# Side-chain swaps in a minibinder against a Big-1 domain protein

The target is a Big-1 domain-containing protein from a Planctomycetales bacterium, and the sequence used may represent just one domain of it. Its binding site consists mostly of strands and the loops around them.

Target sequence: MSRFLSTSLIVAISLLVGCSSTPDGQRPVAKTEVTVNYKGKPVEGATITFVASDDKHPAFGITDANGKAWITTYTPGDGAIVTAHMVSITKMQLDPKGNREVKDQEDPEYDPTAPPNMAPPKNMLPNKYQLVTTSGLKAEIKQIDKNEVTFDLDD

Starting minibinder, 68 residues: SVRRRIFRIFYRIMEEKGGEFNPEVQEEFLRRMEEEGFSEEDLEIFIDMIPYMPYYSKYFDRYFRRRR

All structures and outcomes here were computed, so they are plausible predictions that no experiment has checked.

The starting binder met the target mainly through its second and third helices. Helix 2 lay against the target's His57, Pro58, Phe60 and Tyr74, while helix 3 ran from Lys56 across to Met92 and Pro121. Each mutant was made from, and compared with, the best design so far, called the template.

## 1. P51E

The binder's Pro51, in helix 3, rested against the target's Thr90 and Met92. With glutamate there, predicted affinity fell sharply, and the template was kept. The mutant could not be placed on the target with confidence, so its contacts were unknown. A charged group probably suited this uncharged patch poorly, and losing proline may also have altered the helix.

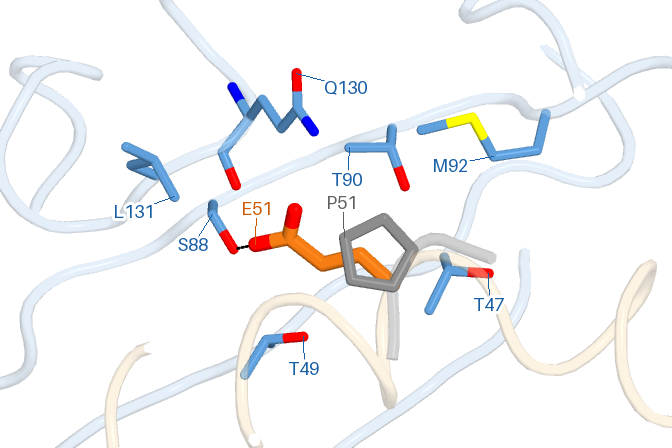
P51E near the target's Thr47, Thr90 and Met92, with the old side chain in gray, the new one in orange and target residues in blue. These views use one predicted model apiece and draw its polar contacts as dashes; the text counts only contacts that most of the models share.

## 2. P54V

Further along helix 3, the binder's Pro54 only grazed the target's Thr47 and Ile62. Valine was predicted to boost binding, and this mutant became the template.

Val54 packed against the target's Phe60 and Ile62, suggesting that its branched, nonpolar side chain filled space that proline had left open. The binder's Tyr55 gained contact with the target's Met92 but lost a backbone hydrogen bond to Ala119, and the binder's Leu30 slipped off the target's Pro58.

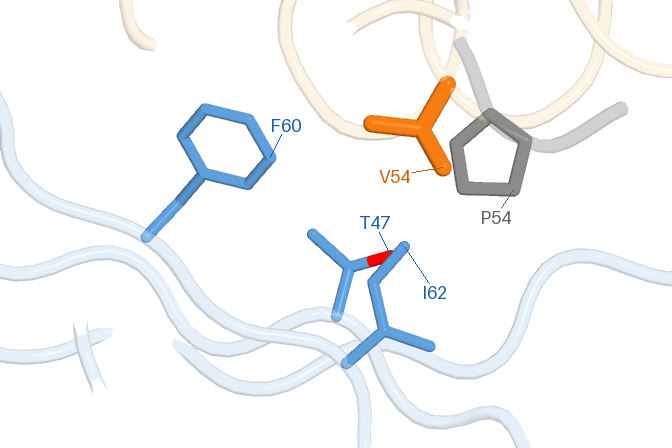
P54V beside the target's Thr47, Phe60 and Ile62.

## 3. D48E

Asp48, in the binder's helix 3, leaned on the target's Leu131. Lengthening it to glutamate left predicted affinity about level, and the swap was not kept. Glu48 touched the same leucine with the same charge, so the extra carbon apparently added little.

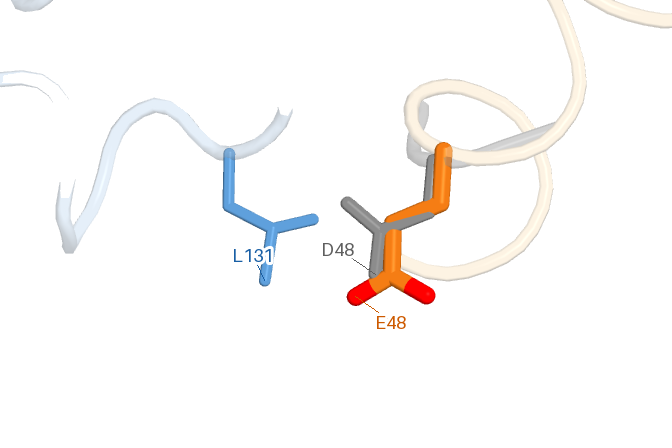
D48E next to the target's Leu131.

## 4. Q26L

In helix 2, the binder's Gln26 hydrogen-bonded to the backbone of the target's Pro58 and lay against Phe60. A swap to leucine made no clear difference to predicted binding, so glutamine stayed.

Leu26 packed on both target residues, and the binder's Pro23 reached the target's Pro76. The added nonpolar contact may have roughly repaid the lost hydrogen bond.

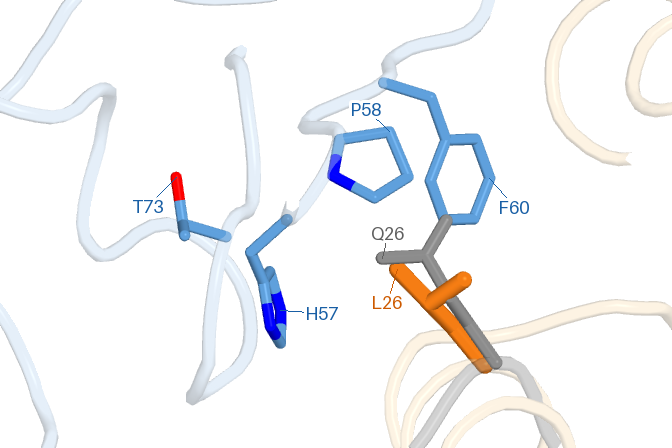
Q26L among the target's His57, Pro58, Phe60 and Thr73.

## 5. E27D

The binder's Glu27, also in helix 2, formed a hydrogen bond with the target's His57. Aspartate was predicted to diminish binding and was set aside. Asp27 scarcely reached the histidine. It retained the charge but was one carbon shorter, so the bond probably depended on glutamate's reach.

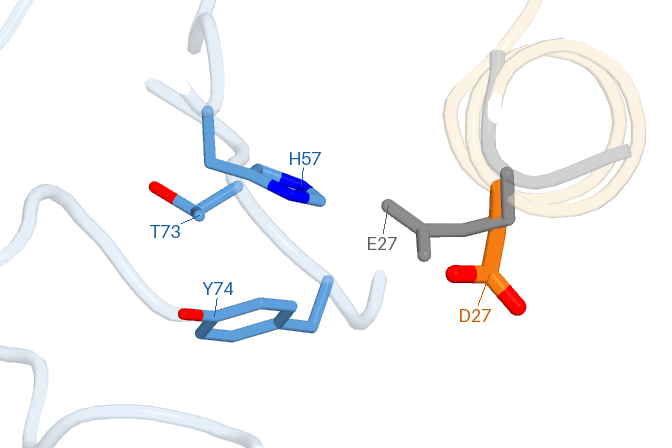
E27D with the target's His57, Thr73 and Tyr74.

## 6. L30F

A turn further along helix 2, the binder's Leu30 sat against the target's His57. Predicted affinity fell with phenylalanine, and leucine remained.

Phe30 touched both His57 and Pro58 of the target, so the contacts alone did not explain the decline. The larger, rigid ring may have fitted this loop less comfortably.

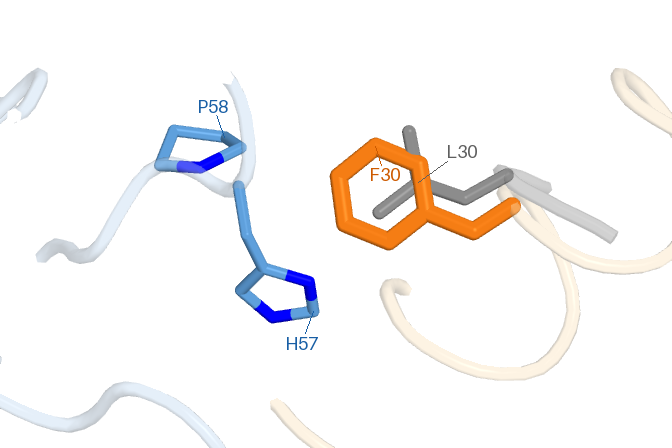
L30F against the target's His57 and Pro58.

## 7. P23A

Near the start of helix 2, the binder's Pro23 packed against the target's Phe60 and Thr72. With alanine, predicted affinity rose, and the swap was carried forward.

Ala23 lay against the target's Thr75 and Pro76 instead. The binder's Gln26 gained a hydrogen bond to the backbone of the target's Thr73, Glu27 settled on the target's Tyr74, and Arg8 reached the target's Thr113. Removing the proline ring probably let helix 2 sit more snugly along the loop bearing Tyr74.

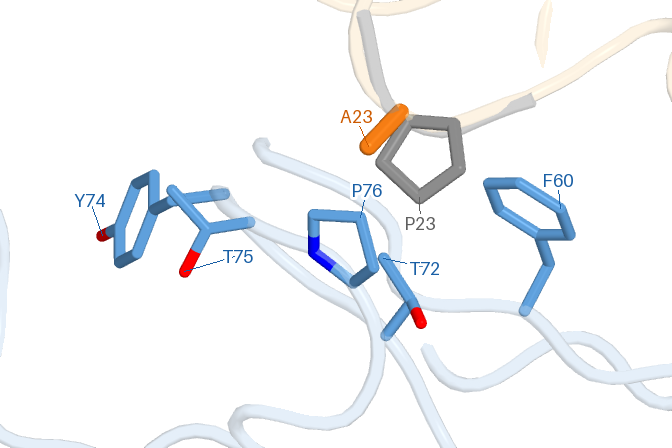
P23A with the target's Phe60, Thr72, Thr75 and Pro76.

## 8. N22Y

The binder's Asn22, in the loop before helix 2, made only glancing contact with the target's Phe60. Tyrosine was predicted to diminish binding, leaving the template unchanged.

Tyr22 did no more than brush Phe60 either. The binder gained contacts through Glu27 and Ile50 but lost those of Ala23 with the target's Thr75 and Arg8 with the target's Thr113. Asparagine often caps the start of a helix, and losing such a cap could have unsettled helix 2.

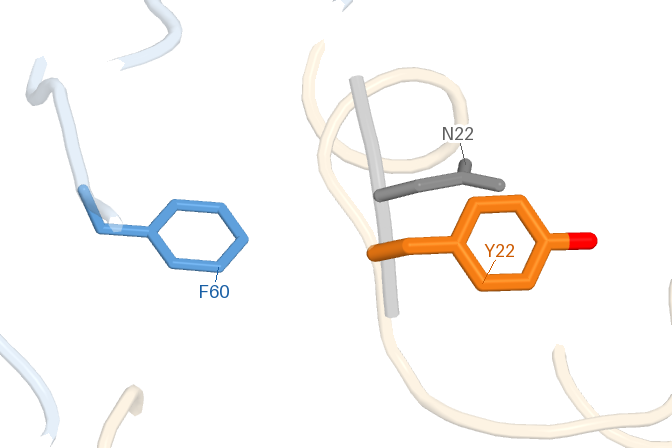
N22Y near the target's Phe60.

## 9. Y11I + I47M

The binder's Tyr11, in helix 1, skimmed the target's Pro112, while its Ile47, in helix 3, packed against the target's Val51 and Pro58. Together the swaps lowered predicted affinity, and neither was kept.

Ile11 had no lasting target contact. Met47 retained isoleucine's partners and added the target's Lys56, while the binder's Glu27 came off the target's Tyr74. Flexible methionine may have fitted less well than a branched side chain, but the pair did not reveal which swap was responsible.

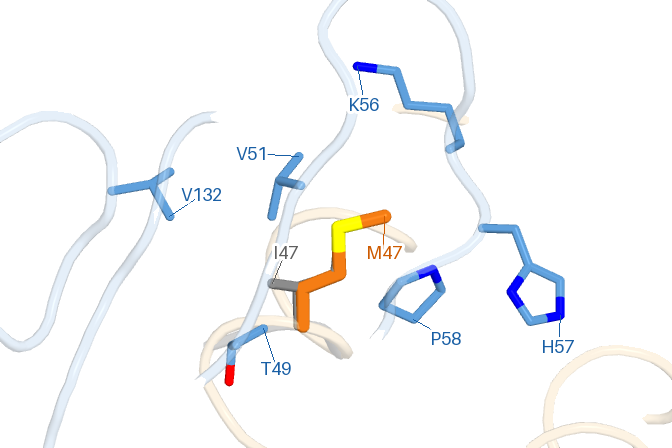
I47M among the target's Val51, Lys56, Pro58 and Val132.

## 10. R67L

In the binder's tail, Arg67 lightly touched the target's Asp104 and Gln105. Predicted binding was essentially unchanged with leucine, and the template stood. Leu67 rested on Gln105, but contact from a probably mobile tail seemed to count for little.

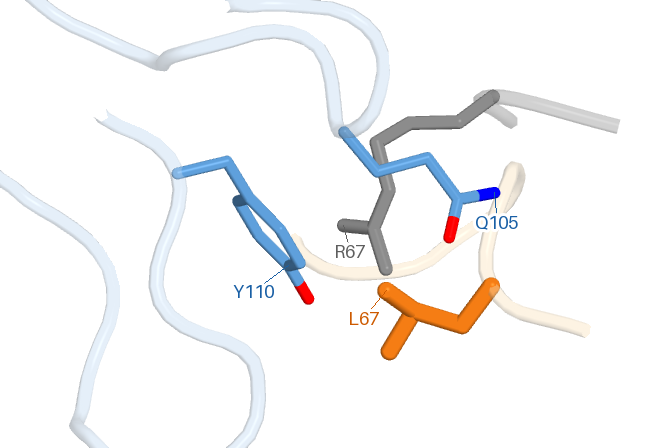
R67L near the target's Gln105 and Tyr110, with the old binder laid onto the new pose.

## 11. L30E

In the current template, the binder's Leu30 lay against the target's His57 and Pro58. Glutamate was predicted to diminish binding greatly and was rejected.

Glu30 touched and hydrogen-bonded to His57 but left Pro58. The binder also lost Gln26's bond to the target's Thr73 and Glu27's contact with the target's Tyr74. A new hydrogen bond apparently could not replace the nonpolar fit that helped seat helix 2.

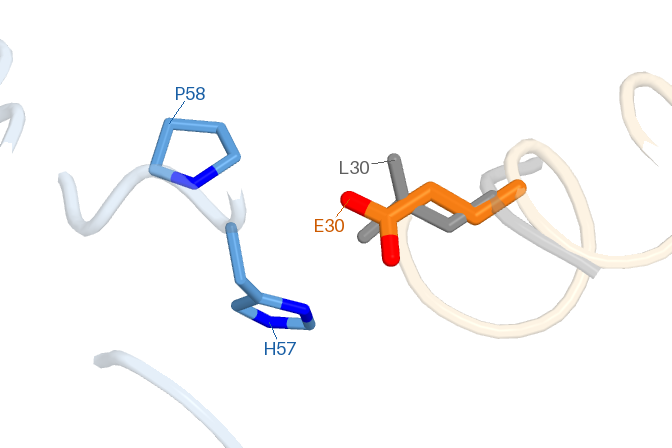
L30E beside the target's His57 and Pro58.

## 12. I47V

The binder's Ile47, packed against the target's Val51 and Pro58, was trimmed to valine. Predicted affinity held steady, and isoleucine was retained.

Val47 kept both partners and touched the target's Val132, while the binder's Phe46 met the target's Pro58. This nonpolar patch seemed to accept either branched side chain.

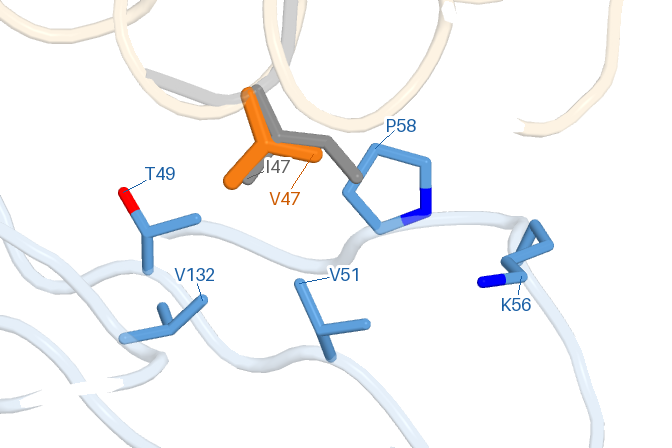
I47V with the target's Val51, Pro58 and Val132.

## 13. E27R

The binder's Glu27 now both hydrogen-bonded to the target's His57 and rested on Tyr74. Reversing its charge with arginine brought a steep fall in predicted affinity, so glutamate stayed.

Arg27 bonded to the backbone of Tyr74 and abandoned His57. The binder's Glu40 gained contact with the target's Lys56, but Gln26 lost its bond to the target's Thr73. Taken with the aspartate mutant, this suggested that the position needed both an acidic group and the right length.

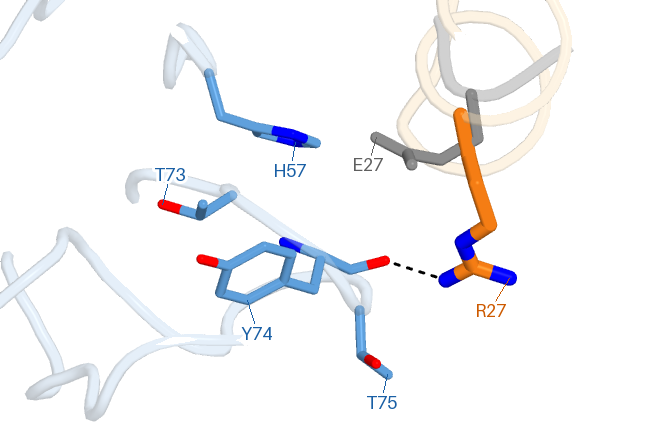
E27R near the target's His57, Thr73, Tyr74 and Thr75.

## 14. Y11S

The binder's Tyr11, at the fringe of the target's Pro112, was replaced by serine. Predicted binding hardly moved, and the swap was not adopted.

Ser11 made no steady contact, and the binder's Arg8 and Phe64 left the target's Thr113 and Pro116, respectively. These outlying contacts therefore looked dispensable. The result also hinted, without proving it, that I47M had been the costly half of the earlier pair.

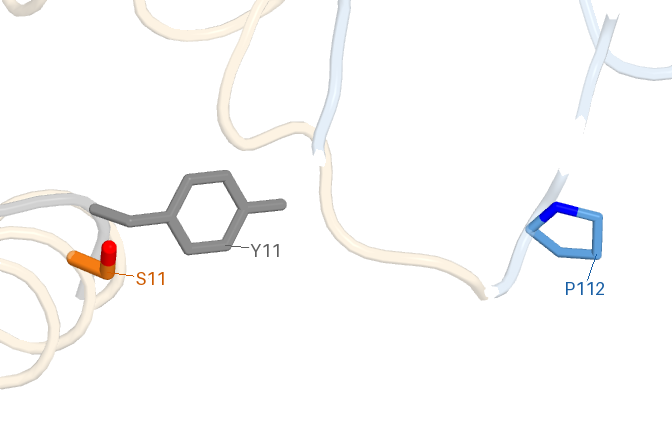
Y11S near the target's Pro112.

## 15. L30T

Threonine took the place of the binder's Leu30, which covered the target's His57 and Pro58. Predicted affinity fell a long way, and the template was retained.

Thr30 had no stable hold on the target. The binder's Ala23, Gln26 and Glu27 also lost their links to the target's Thr75, Thr73 and His57, respectively. Threonine was probably too short and too polar, and it favors helices less than leucine does. With phenylalanine and glutamate also faring worse, the position appeared to select for both size and nonpolar character.

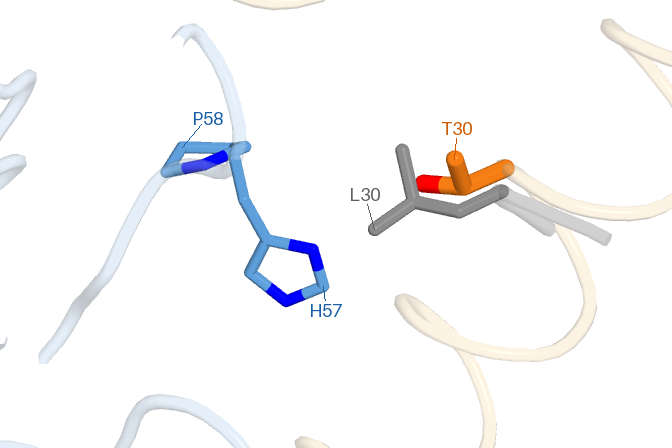
L30T facing the target's His57 and Pro58.

## 16. R67K

The binder's Arg67, loosely touching the target's Asp104 and Gln105, was exchanged for lysine. No appreciable change in binding was predicted, and arginine remained. Lys67 found no regular partner. As with leucine, the result suggested that this tail position contributed little.

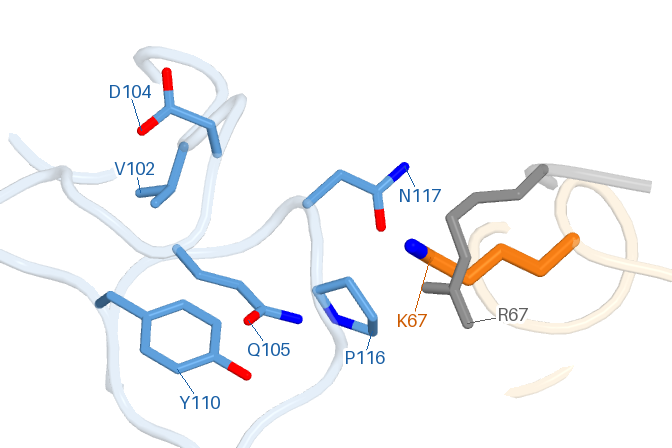
R67K near the target's Asp104, Gln105 and Tyr110.

## 17. Y55K

In helix 3, the binder's Tyr55 spread across the target's Met92, Gln93, Leu94 and Pro121. Lysine was predicted to diminish binding and was not kept.

Lys55 touched Met92 and Leu94 and hydrogen-bonded to the Met92 backbone, but lost Gln93 and Pro121. The binder shifted on the target: its Tyr56 and Tyr59 gained contacts, while its Arg8, Tyr63 and Phe64 lost some. A slender, charged chain probably could not cover this largely nonpolar surface as the ring had.

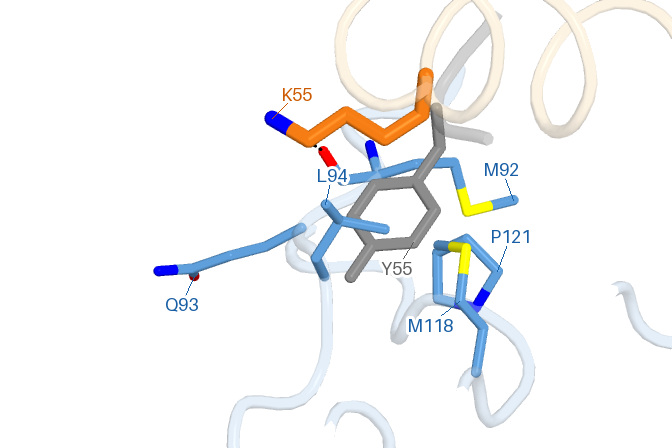
Y55K among the target's Met92, Gln93, Leu94 and Pro121.

## 18. K17I + I50L

The binder's Lys17, in helix 1, had no consistent target contact, and its Ile50, in helix 3, sat on the target's Pro58. This pair was predicted to boost binding and became the new template.

Ile17 also stayed clear of the target, and Leu50 remained on Pro58. The binder's Phe46 joined it there, while Arg8 left the target's Thr113. Leucine may have allowed closer packing around Pro58, or Ile17 may have acted through the binder's own fold. Neither swap was tested alone, so the credit could not be divided.

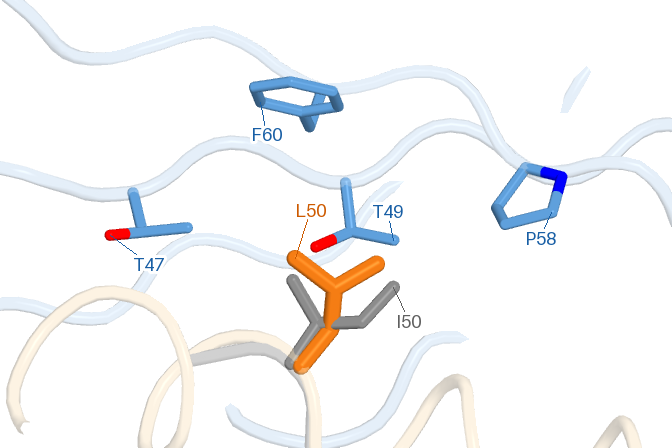
I50L beside the target's Thr47, Thr49, Pro58 and Phe60.

## 19. L50K

The binder's Leu50, resting on the target's Pro58, was changed to lysine. A large fall in affinity was predicted, and leucine stayed.

Lys50 left Pro58, lying against the target's Thr49 and Phe60 and hydrogen-bonding to Thr49. The binder's Phe46 also lost Pro58, Ala23 moved from the target's Thr75 to Thr72, and Gln26 lost its bond to the target's Thr73. Placing a charge in this nonpolar cluster probably disturbed both helices.

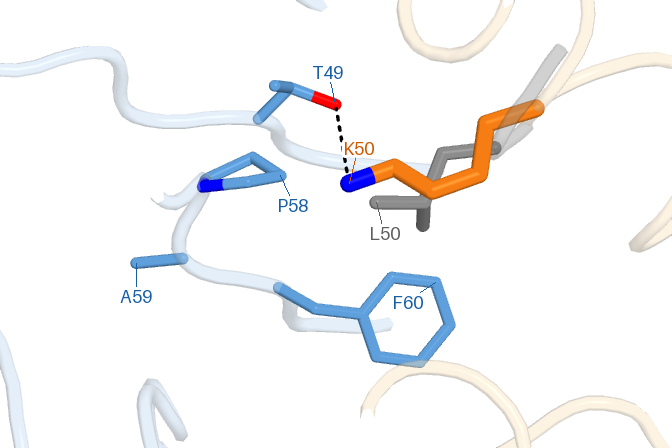
L50K with the target's Thr49, Pro58 and Phe60.

## What this target wants from a binder

The best design was mutant 18, which carried K17I + P23A + I50L + P54V. Its predicted binding was far stronger than that of the starting design, and its interface was modelled with confidence.

Final sequence: SVRRRIFRIFYRIMEEIGGEFNAEVQEEFLRRMEEEGFSEEDLEIFIDMLPYMVYYSKYFDRYFRRRR

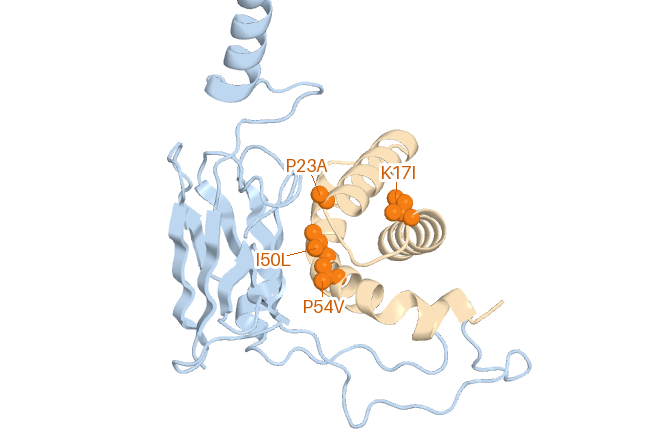
The final complex, with the target in pale blue, the binder in pale orange and the side chains that differ from the start as orange spheres.

The predictions favored nonpolar side chains of fitting size around the target's His57, Pro58, Phe60 and Ile62. On the binder, that meant leucine at 30, isoleucine or valine at 47, valine at 54, and leucine at 50, although the last was adopted only as part of a pair. Around the target's Met92, they favored keeping the binder's Pro51 and the aromatic ring of Tyr55.

In helix 2, they favored a small alanine at 23 beside the target's Thr75 and Pro76, and a glutamate at 27 able to reach the target's His57. Glutamine and leucine were comparable at 26 when tested, though glutamine later gained another backbone hydrogen bond. Other contacts persisted but were never varied, including the binder's Phe21 on the target's Phe60, Glu44's salt bridge with the target's Lys56, and Tyr52's hydrogen bond to the target's Gln130.

The binder's positions 11, 48 and 67 offered little to gain with the swaps tried. The predictions argued against a bulky ring at 22 or 30, a shorter polar side chain at 27 or 30, and a positive charge at 27. They also disfavored the charged residues tried at 30, 50, 51 and 55: even where these made a new hydrogen bond, the original nonpolar packing gave better predicted binding.